Designing an antibody Fv against pilus assembly protein CpaF

The target is pilus assembly protein CpaF from Actinomycetes, possibly a single domain of it: MPTATSALEVVDGEVRELIRRRGLDPFTDPGPVRLLVRDVVADYSERSMTSALPPIADPESVVRDVLDRVAGFGPLQRWLDDPEVEEIWVK

The starting binder has a heavy chain (HC) and a light chain (LC), each numbered sequentially: VH: QVQLVQSGAEVKKPGASVKVSCKGSGYGFAYYLTHWVRQAPGQRLEWIGEILPVKRDTKYNQKFKGRVTLTVDISASTAYMELSSLRSEDTAVYYCARDKKVKGPDIWGQGTLVTVSS VL: DVVMTQSPLSLPVTPGEPASISCRSSQSVEFAPGFDMLNWYLQKPGQSPQLLIYGASLRFSGVPDRFSGSGSGTDFTLKISRVEAEDVGVYYCMQWAEVPITFGQGTKVEIK

A model of the two together, with the target as the first chain:
């Protein structure tokens, strides 16, 4: 039986479209993108409480996974290496 | 507390320009959209445009194309809307509003009355 | 442009009674499943607009639970379960799915 779309897949789709609409670039705008992802996850959680959307069990894990998906490896590696970016990085 | 405080009322003659300021406080001004919306007497609200301060990326309502310019001063947490070639039809209250991403405009400034008369 | 149409445009109410306002968009304002880019605002006399409902049905912080929103796609409703004197003003629906952002005509709610 096919599984319904996961919370991660829904959030990832929403984030990618909002990035596109706002003219953000995950590689040159890591701060704004991270804030956007956190806000989308929080808002999704509100929506899932009153709809058929799958709930999020671990919001911090979803934030991390979405950031990895939209940012790729190159610019994310630079964030890992840069101590000034560390405050933006979610552990 | 999130707050947007706008500059005071303006009286202008037709053909002049006006520049309205909007100072945001209590939030990450550079990272959230600032919208501009106006309301002429007895009319519905009308969206003028938006700016994302960190990118200085703008979108404008085509109705105002060529007459409106949105700018920011990030160090002052202030957005500006300049409208040129004013006409009497531009008489309105001009609002700024913050957009916290997925909610649309949520917190609004107090409004700035711009009156265009000869 | 997406045209937003409200009804009624004038709504006299008796305090304590329910009120209902309809909003229709000329095209779908759905961004994603469970996410309609449709908001409701109240503009009290002499004040700037205040957000009541976003995403068609989600109450903004501090908004009383007597306010509720419903609908999807192109048809939306704002309900006030029991109108209070402080609820007077003009109610606007707004779509932000497409540029330009557009508002309905407004519904003036007043105590009769």
């Amino acid at each position: 039986m096919p599984t319904a779309t996961s919370a991660l897949e829904v959030v990832d789709g929403e984030v990618r479209e909002l990035i596109r609409r706002r003219g953000l670039d995950p590689f040159t705008d890591p701060g704004p993108v991270r804030l956007l992802v956190r806000d989308v996850v929080a808002d999704y959680s509100e929506r899932s409480m009153t709809s058929a959307l799958p709930p999020i069990a671990d919001p911090e894990s979803v934030v991390r996974d979405v950031l990895d998906r939209v940012a790729g490896f190159g610019p994310l590696q630079r964030w890992l290496d840069d101590p000034e970016v560390e405050e933006i990085w979610v552990k | 507390q999130v707050q947007l405080v706008q500059s005071g009322a303006e009286v202008k003659k037709p053909g002049a320009s006006v520049k309205v300021s909007c100072k945001g406080s209590g939030y990450g001004f550079a990272y959230y959209l600032t919208h501009w919306v106006r309301q002429a007497p007895g009319q519905r609200l009308e969206w003028i445009g938006e700016i994302l301060p960190v990118k200085r990326d703008t979108k404008y309502n085509q109705k105002f194309k060529g007459r409106v310019t949105l700018t920011v001063d990030i160090s002052a947490s202030t957005a500006y809307m300049e409208l040129s070639s004013l006409r009497s039809e531009d008489t309105a209250v001009y609002y700024c509003a913050r957009d916290k991403k997925v909610k649309g405009p949520d917190i609004w400034g107090q409004g700035t009355l711009v009156t265009v008369s000869s | 442009d997406v045209v937003m149409t409200q009804s009624p445009l004038s709504l006299p109410v008796t305090p304590g009674e329910p009120a209902s306002i309809s909003c229709r968009s000329s095209q779908s304002v759905e961004f994603a499943p469970g996410f309609d880019m449709l908001n409701w605002y109240l503009q009290k006399p002499g004040q700037s607009p205040q957000l009541l409902i976003y995403g068609a049905s989600l109450r903004f912080s501090g908004v009383p639970d007597r306010f509720s929103g419903s609908g999807s796609g192109t048809d939306f409703t704002l309900k006030i379960s029991r109108v209070e004197a402080e609820d007077v003003g003009v109610y606007y629906c707004m779509q932000w799915a497409e540029v330009p952002i557009t508002f309905g005509q407004g519904t003036k709610v007043e105590i009769k």

All structures and mutation effects here come from computational prediction, not measurement.

1. Problem: HC Val102, in CDR-H3, rests against target Val40 and Asp43. What does HC Val102Tyr do? Solution: Predicted affinity decreases sharply, and the starting design remains the running best. The mutant cannot be placed reliably on the target, perhaps because an aromatic ring is too large for the space valine fills.

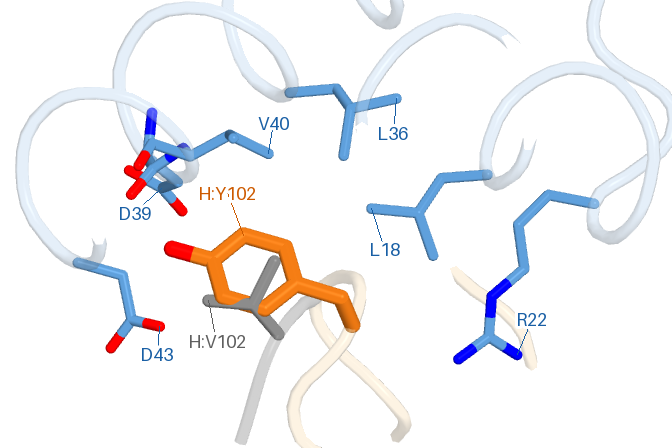
HC Val102Tyr near target Val40 and Asp43, with the old side chain gray, the new one orange and target residues blue. Here and below, any dashes link polar atoms that lie close in one sampled model; only those that persist from model to model count as bonds in the text.

2. Problem: HC Asp99, in CDR-H3, forms a salt bridge with target Arg22, and LC Ala32, in CDR-L1, touches target Glu14. How does HC Asp99Arg with LC Ala32Arg fare? Solution: The predicted effect is negative, and no dependable binding arrangement emerges. Facing Arg22 with another positive charge is a plausible cause, though the two mutations are not separated.

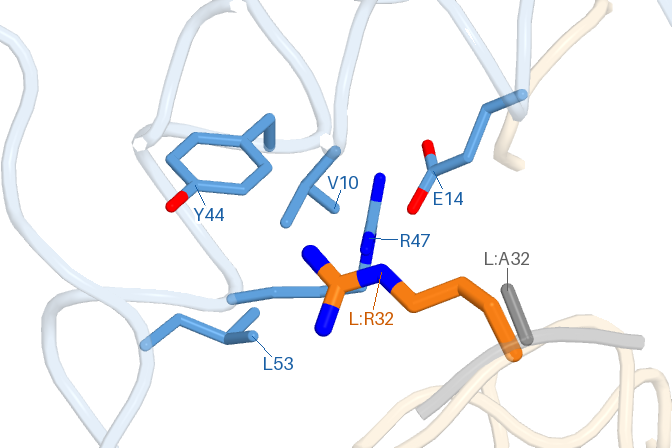
LC Ala32Arg, overlaid on the earlier pose, near target Glu14 and Arg47.

3. Problem: LC Leu58, in CDR-L2, lies against target Arg47, while LC Val99, in CDR-L3, has no consistent target contact. What follows from LC Leu58Tyr with LC Val99Leu? Solution: Predicted affinity increases greatly, making this mutant the running best. LC Tyr58 still meets Arg47, and LC Leu99 finds no lasting partner. Elsewhere, HC Tyr32 hydrogen-bonds to target Asp39 and HC Glu50 pairs with target Arg22, while hydrogen bonds to target Arg21 and Arg22 disappear. An aromatic ring may suit arginine's flat charged group, but the credit belongs to the pair.

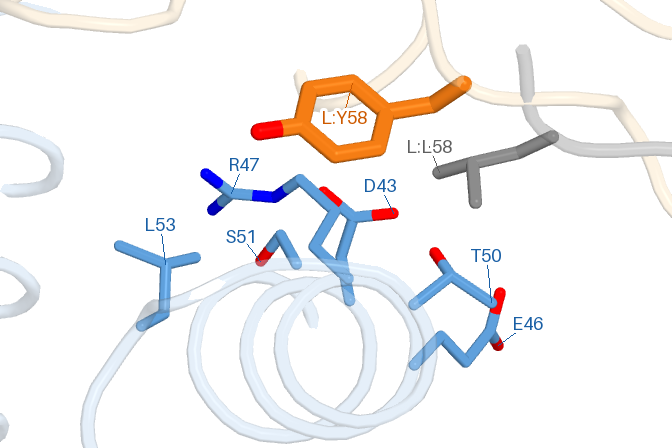
LC Leu58Tyr near target Arg47, Ser51 and Leu53.

4. Problem: LC Ala32 now lacks a stable contact, and LC Tyr58 leans on target Arg47. What happens with LC Ala32Asp and LC Tyr58Phe? Solution: Predicted affinity decreases. LC Phe58 retains the Arg47 contact and LC Asp32 gains none, while the salt bridge from HC Glu50 to target Arg22 is lost. The new acid may be unwelcome near target Glu14, although either mutation could contribute.

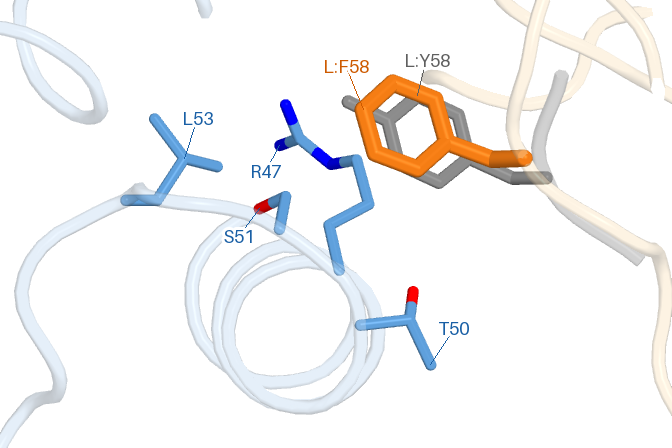
LC Tyr58Phe beside target Arg47 and Thr50.

5. Problem: LC Tyr54, a framework residue, sits against target Asp43 and hydrogen-bonds to it. What is the effect of LC Tyr54Asn? Solution: The predicted effect is negative. Asparagine only grazes Asp43, so although it can donate a hydrogen bond, it is probably too short to do so here.

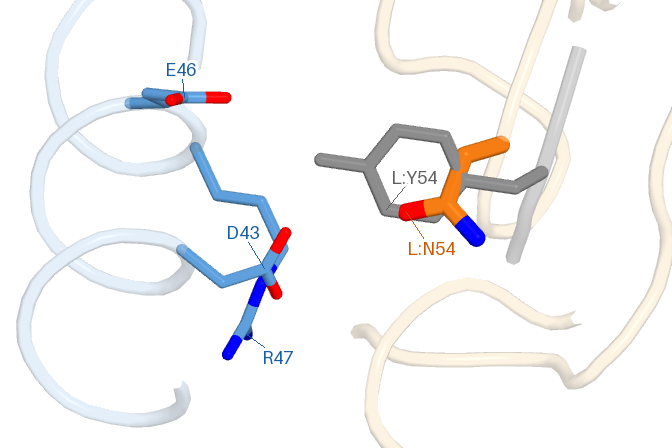
LC Tyr54Asn near target Asp43, Glu46 and Arg47.

6. Problem: With LC Tyr54 still bonded to target Asp43 in the running best, what does LC Tyr54Leu do? Solution: Predicted affinity decreases steeply, and the binder's placement becomes uncertain. Leucine has no polar group to offer a carboxylate, which suggests that hydrophobic bulk alone does not serve this site.

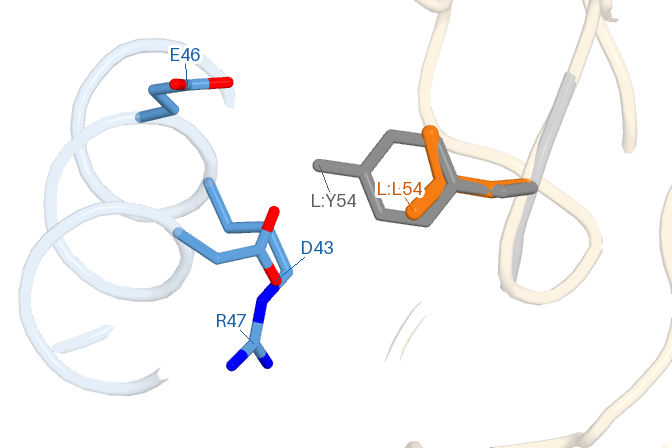
LC Tyr54Leu, overlaid on the earlier pose, near target Asp43, Glu46 and Arg47.

7. Problem: HC Lys101, in CDR-H3, lies against target Arg22 and Leu36. How does HC Lys101Asn compare? Solution: The predicted effect is positive, and this mutant becomes the running best. HC Asn101 hydrogen-bonds to target Arg22 and Asp39 while still touching Leu36, and HC Lys59 regains a bond to the backbone of target Arg21. The gain may reflect these bonds, or simply the removal of a long, positive side chain from beside Arg22.

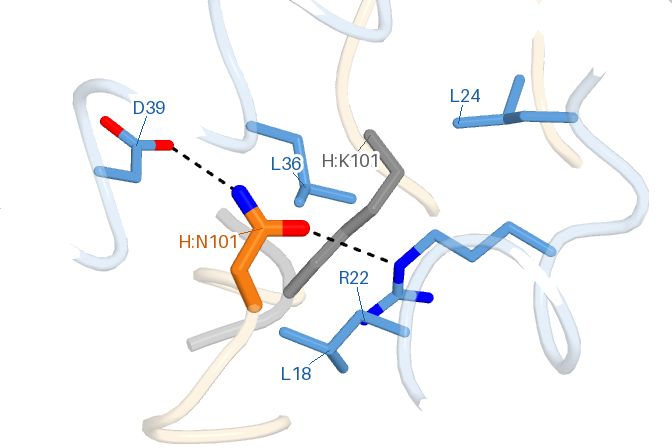
HC Lys101Asn among target Arg22, Leu36 and Asp39.

8. Problem: HC Asn101 now bonds to target Arg22 and Asp39. What happens when HC Asn101Gly removes its side chain? Solution: Predicted affinity is about the same, so asparagine stays. Glycine only brushes target Leu18 and Arg22, but HC Asp99 adds a backbone hydrogen bond to Arg22 and HC Lys100 reaches Asp39. Neighbors may compensate, and losing lysine probably matters more than gaining asparagine's bonds.

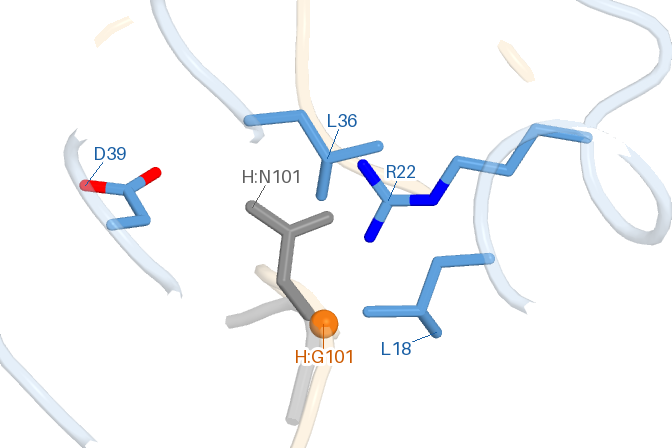
HC Asn101Gly near target Leu18, Arg22 and Asp39.

9. Problem: LC Tyr58 still rests on target Arg47. What does LC Tyr58Phe do alone? Solution: The predicted effect is neutral, and tyrosine is retained. Phenylalanine makes the same contact, so the hydroxyl seems dispensable. This points to LC Ala32Asp as the liability in mutant 4, although the background has since changed.

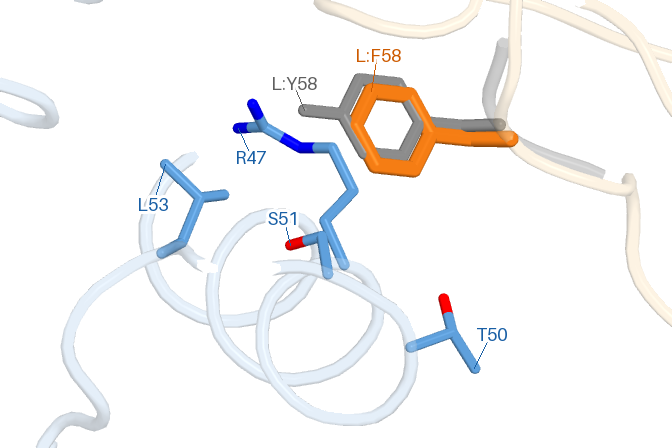
LC Tyr58Phe near target Arg47, Ser51 and Leu53.

10. Problem: LC Tyr54 hydrogen-bonds to target Asp43 and now also touches target Arg47. How does LC Tyr54Arg fare? Solution: Predicted affinity hardly moves, and the running best stands. Arginine forms salt bridges with target Asp43 and Glu46. It appears to share what tyrosine offers here, a polar tip on a side chain long enough to reach Asp43.

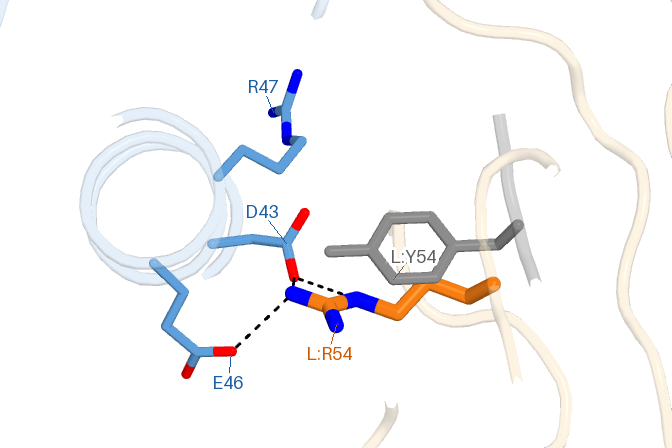
LC Tyr54Arg facing target Asp43, Glu46 and Arg47.

11. Problem: HC Leu33, in CDR-H1, contacts target Arg22. What comes of HC Leu33Tyr? Solution: Predicted affinity is essentially unchanged, so leucine stays. Tyrosine keeps the contact and hydrogen-bonds to the Arg22 backbone, while HC Lys59 loses its bond to the backbone of target Arg21. One bond may simply offset the other.

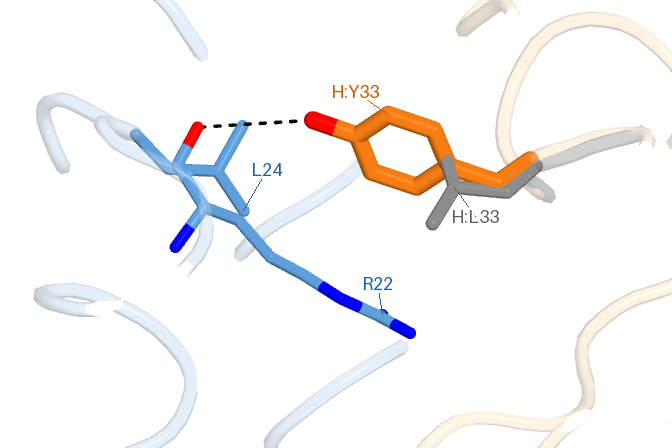
HC Leu33Tyr near target Arg22 and Leu24, with the old binder overlaid on the new pose.

12. Problem: LC Trp96, in CDR-L3, touches target Leu18 and makes a backbone hydrogen bond to target Arg21. What does LC Trp96Gly do? Solution: Predicted affinity increases, and the mutation joins the running best. Glycine makes only glancing contact with Arg21. Meanwhile HC Val54, HC Lys55 and HC Lys100 gain contacts with target Pro32, Leu24 and Asp39, respectively, and some other HC contacts lapse. The local contacts do not explain the gain, but removing a bulky ring may let the binder settle differently.

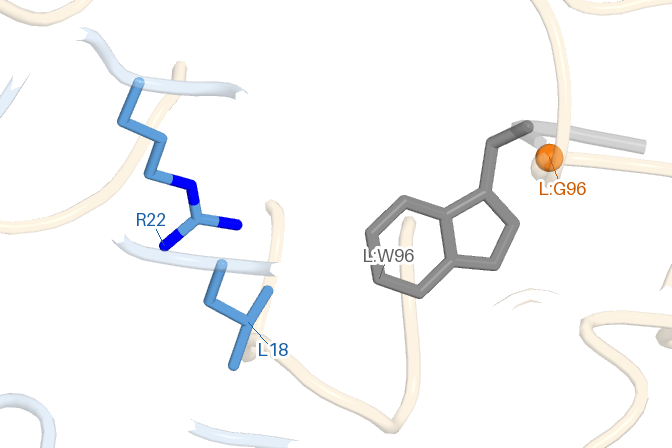
LC Trp96Gly near target Leu18 and Arg22.

13. Problem: The ring of LC Tyr58 lies against target Arg47. What is the effect of LC Tyr58Arg? Solution: The predicted effect is strongly negative. LC Arg58 forms salt bridges with target Glu14 and Asp43, but also brings its positive charge close to Arg47. Repulsion and the loss of the ring likely outweigh the new pairings.

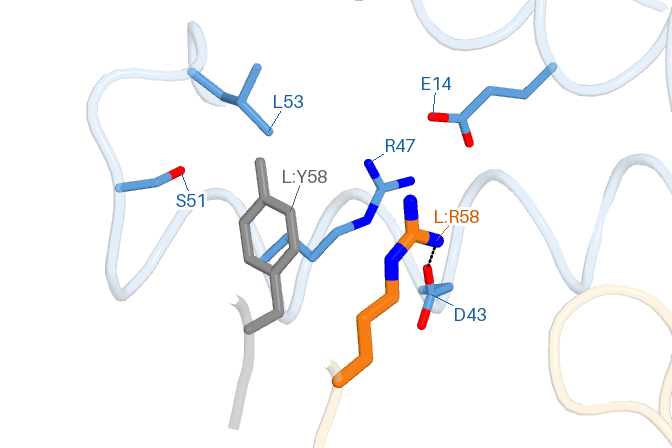
LC Tyr58Arg among target Glu14, Asp43 and Arg47.

14. Problem: In CDR-H1, HC Tyr31 covers target Pro32 and Leu35, and HC Leu33 meets target Arg22. What follows from HC Tyr31Thr with HC Leu33Trp? Solution: Predicted affinity decreases. Threonine reaches only Leu35, tryptophan stays on Arg22, and CDR-H2 loses contacts with target Arg21, Leu24 and Pro32. Thinner cover of the hydrophobic patch or crowding by tryptophan could be responsible.

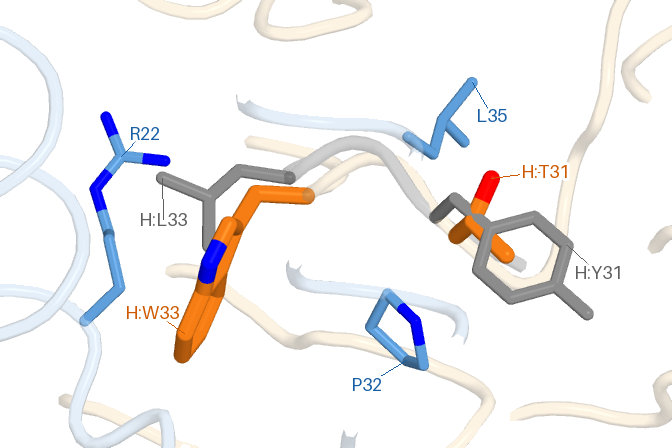
HC Tyr31Thr and HC Leu33Trp with target Arg22, Pro32 and Leu35.

15. Problem: HC Lys59, in CDR-H2, hydrogen-bonds to the backbone of target Arg21, a residue that LC Glu98 in CDR-L3 just skims. How does HC Lys59Trp with LC Glu98Gln compare? Solution: The predicted effect is neutral, and neither mutation is kept. Tryptophan lies against target Arg22, perhaps making up for the lost bond, while glutamine remains at the fringe of Arg21.

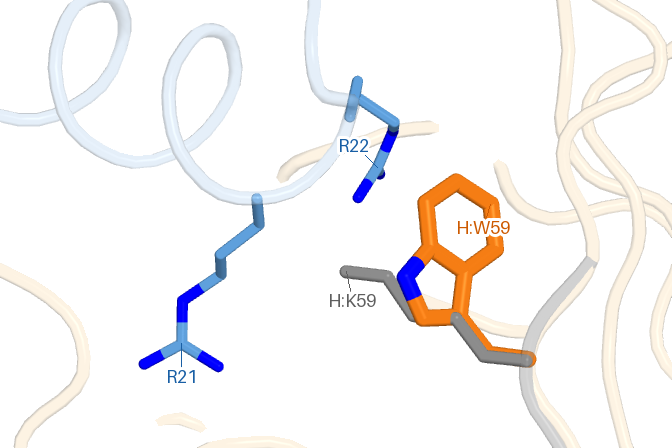
HC Lys59Trp beside target Arg21 and Arg22.

16. Problem: LC Tyr54 continues to engage target Asp43 and Arg47. What does LC Tyr54Gly do? Solution: Predicted affinity decreases by a wide margin. Glycine holds no contact with the target, and HC Lys100 loses its salt bridge to target Asp39. As with asparagine and leucine, the likely problem is the lack of a polar group that reaches Asp43.

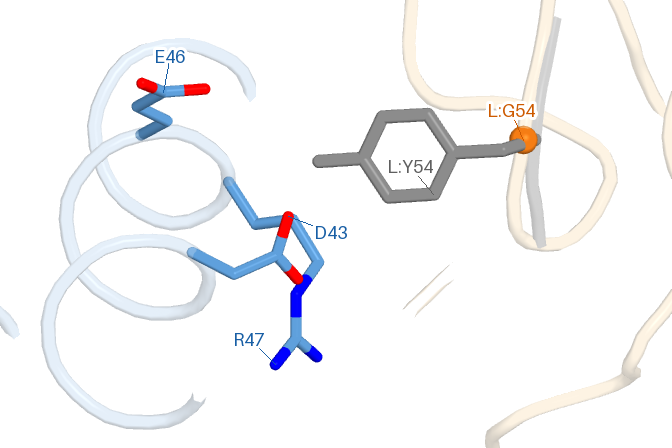
LC Tyr54Gly near target Asp43, Glu46 and Arg47.

17. Problem: HC Lys100, in CDR-H3, forms a salt bridge with target Asp39, and LC Tyr54 meets target Asp43 and Arg47. What happens with HC Lys100Ser and LC Tyr54Arg? Solution: The predicted effect is negative. Serine has no stable partner, while LC Arg54 pairs with target Asp43 and Glu46 but sits near the like charge of Arg47. Since LC Tyr54Arg alone is neutral in an earlier background, the lost lysine bridge is the likelier cause, though repulsion may contribute.

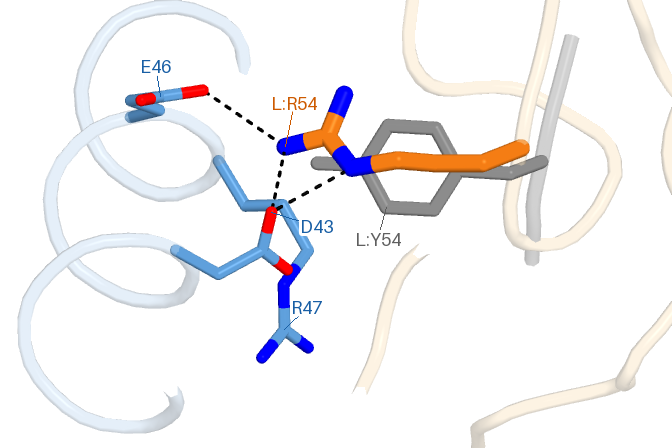
LC Tyr54Arg alongside target Asp43, Glu46 and Arg47.

The overall best is mutant 12, which carries HC Lys101Asn, LC Leu58Tyr, LC Trp96Gly and LC Val99Leu. Its interface is modelled with confidence, and its predicted affinity is far above that of the starting design. Its sequence is: VH: QVQLVQSGAEVKKPGASVKVSCKGSGYGFAYYLTHWVRQAPGQRLEWIGEILPVKRDTKYNQKFKGRVTLTVDISASTAYMELSSLRSEDTAVYYCARDKNVKGPDIWGQGTLVTVSS VL: DVVMTQSPLSLPVTPGEPASISCRSSQSVEFAPGFDMLNWYLQKPGQSPQLLIYGASYRFSGVPDRFSGSGSGTDFTLKISRVEAEDVGVYYCMQGAELPITFGQGTKVEIK

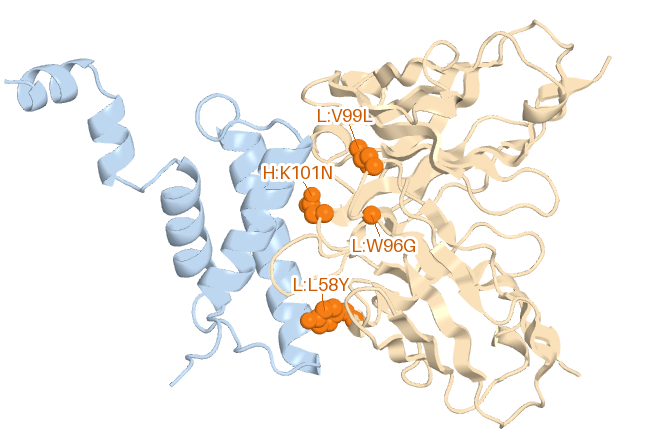
The final complex, with the target pale blue, the binder pale orange and side chains that differ from the start as orange spheres.

Against this target, the predictions favor long polar or positive side chains along the acidic helical surface formed by Asp39, Asp43 and Glu46. HC Tyr32 and HC Lys100 engage Asp39, HC Lys103 pairs with the other two, and LC position 54 does best with tyrosine or arginine. The target's arginines call for different partners: an uncharged ring at LC position 58 for Arg47, HC Asp99 for Arg22, and hydrogen bonds involving backbone atoms for Arg21. HC Tyr31 covers target Pro32 and Leu35, while LC Phe31 covers target Leu18. Small residues are favored at HC position 101, where asparagine and glycine both serve, and at LC position 96, where glycine outranks tryptophan.

The predictions disfavor tyrosine at HC position 102, positive charge at LC position 58 or HC position 101, and short or nonpolar residues at LC position 54. With less certainty, they also argue against an acid at LC position 32 and against giving up the salt bridges of HC Asp99 and HC Lys100.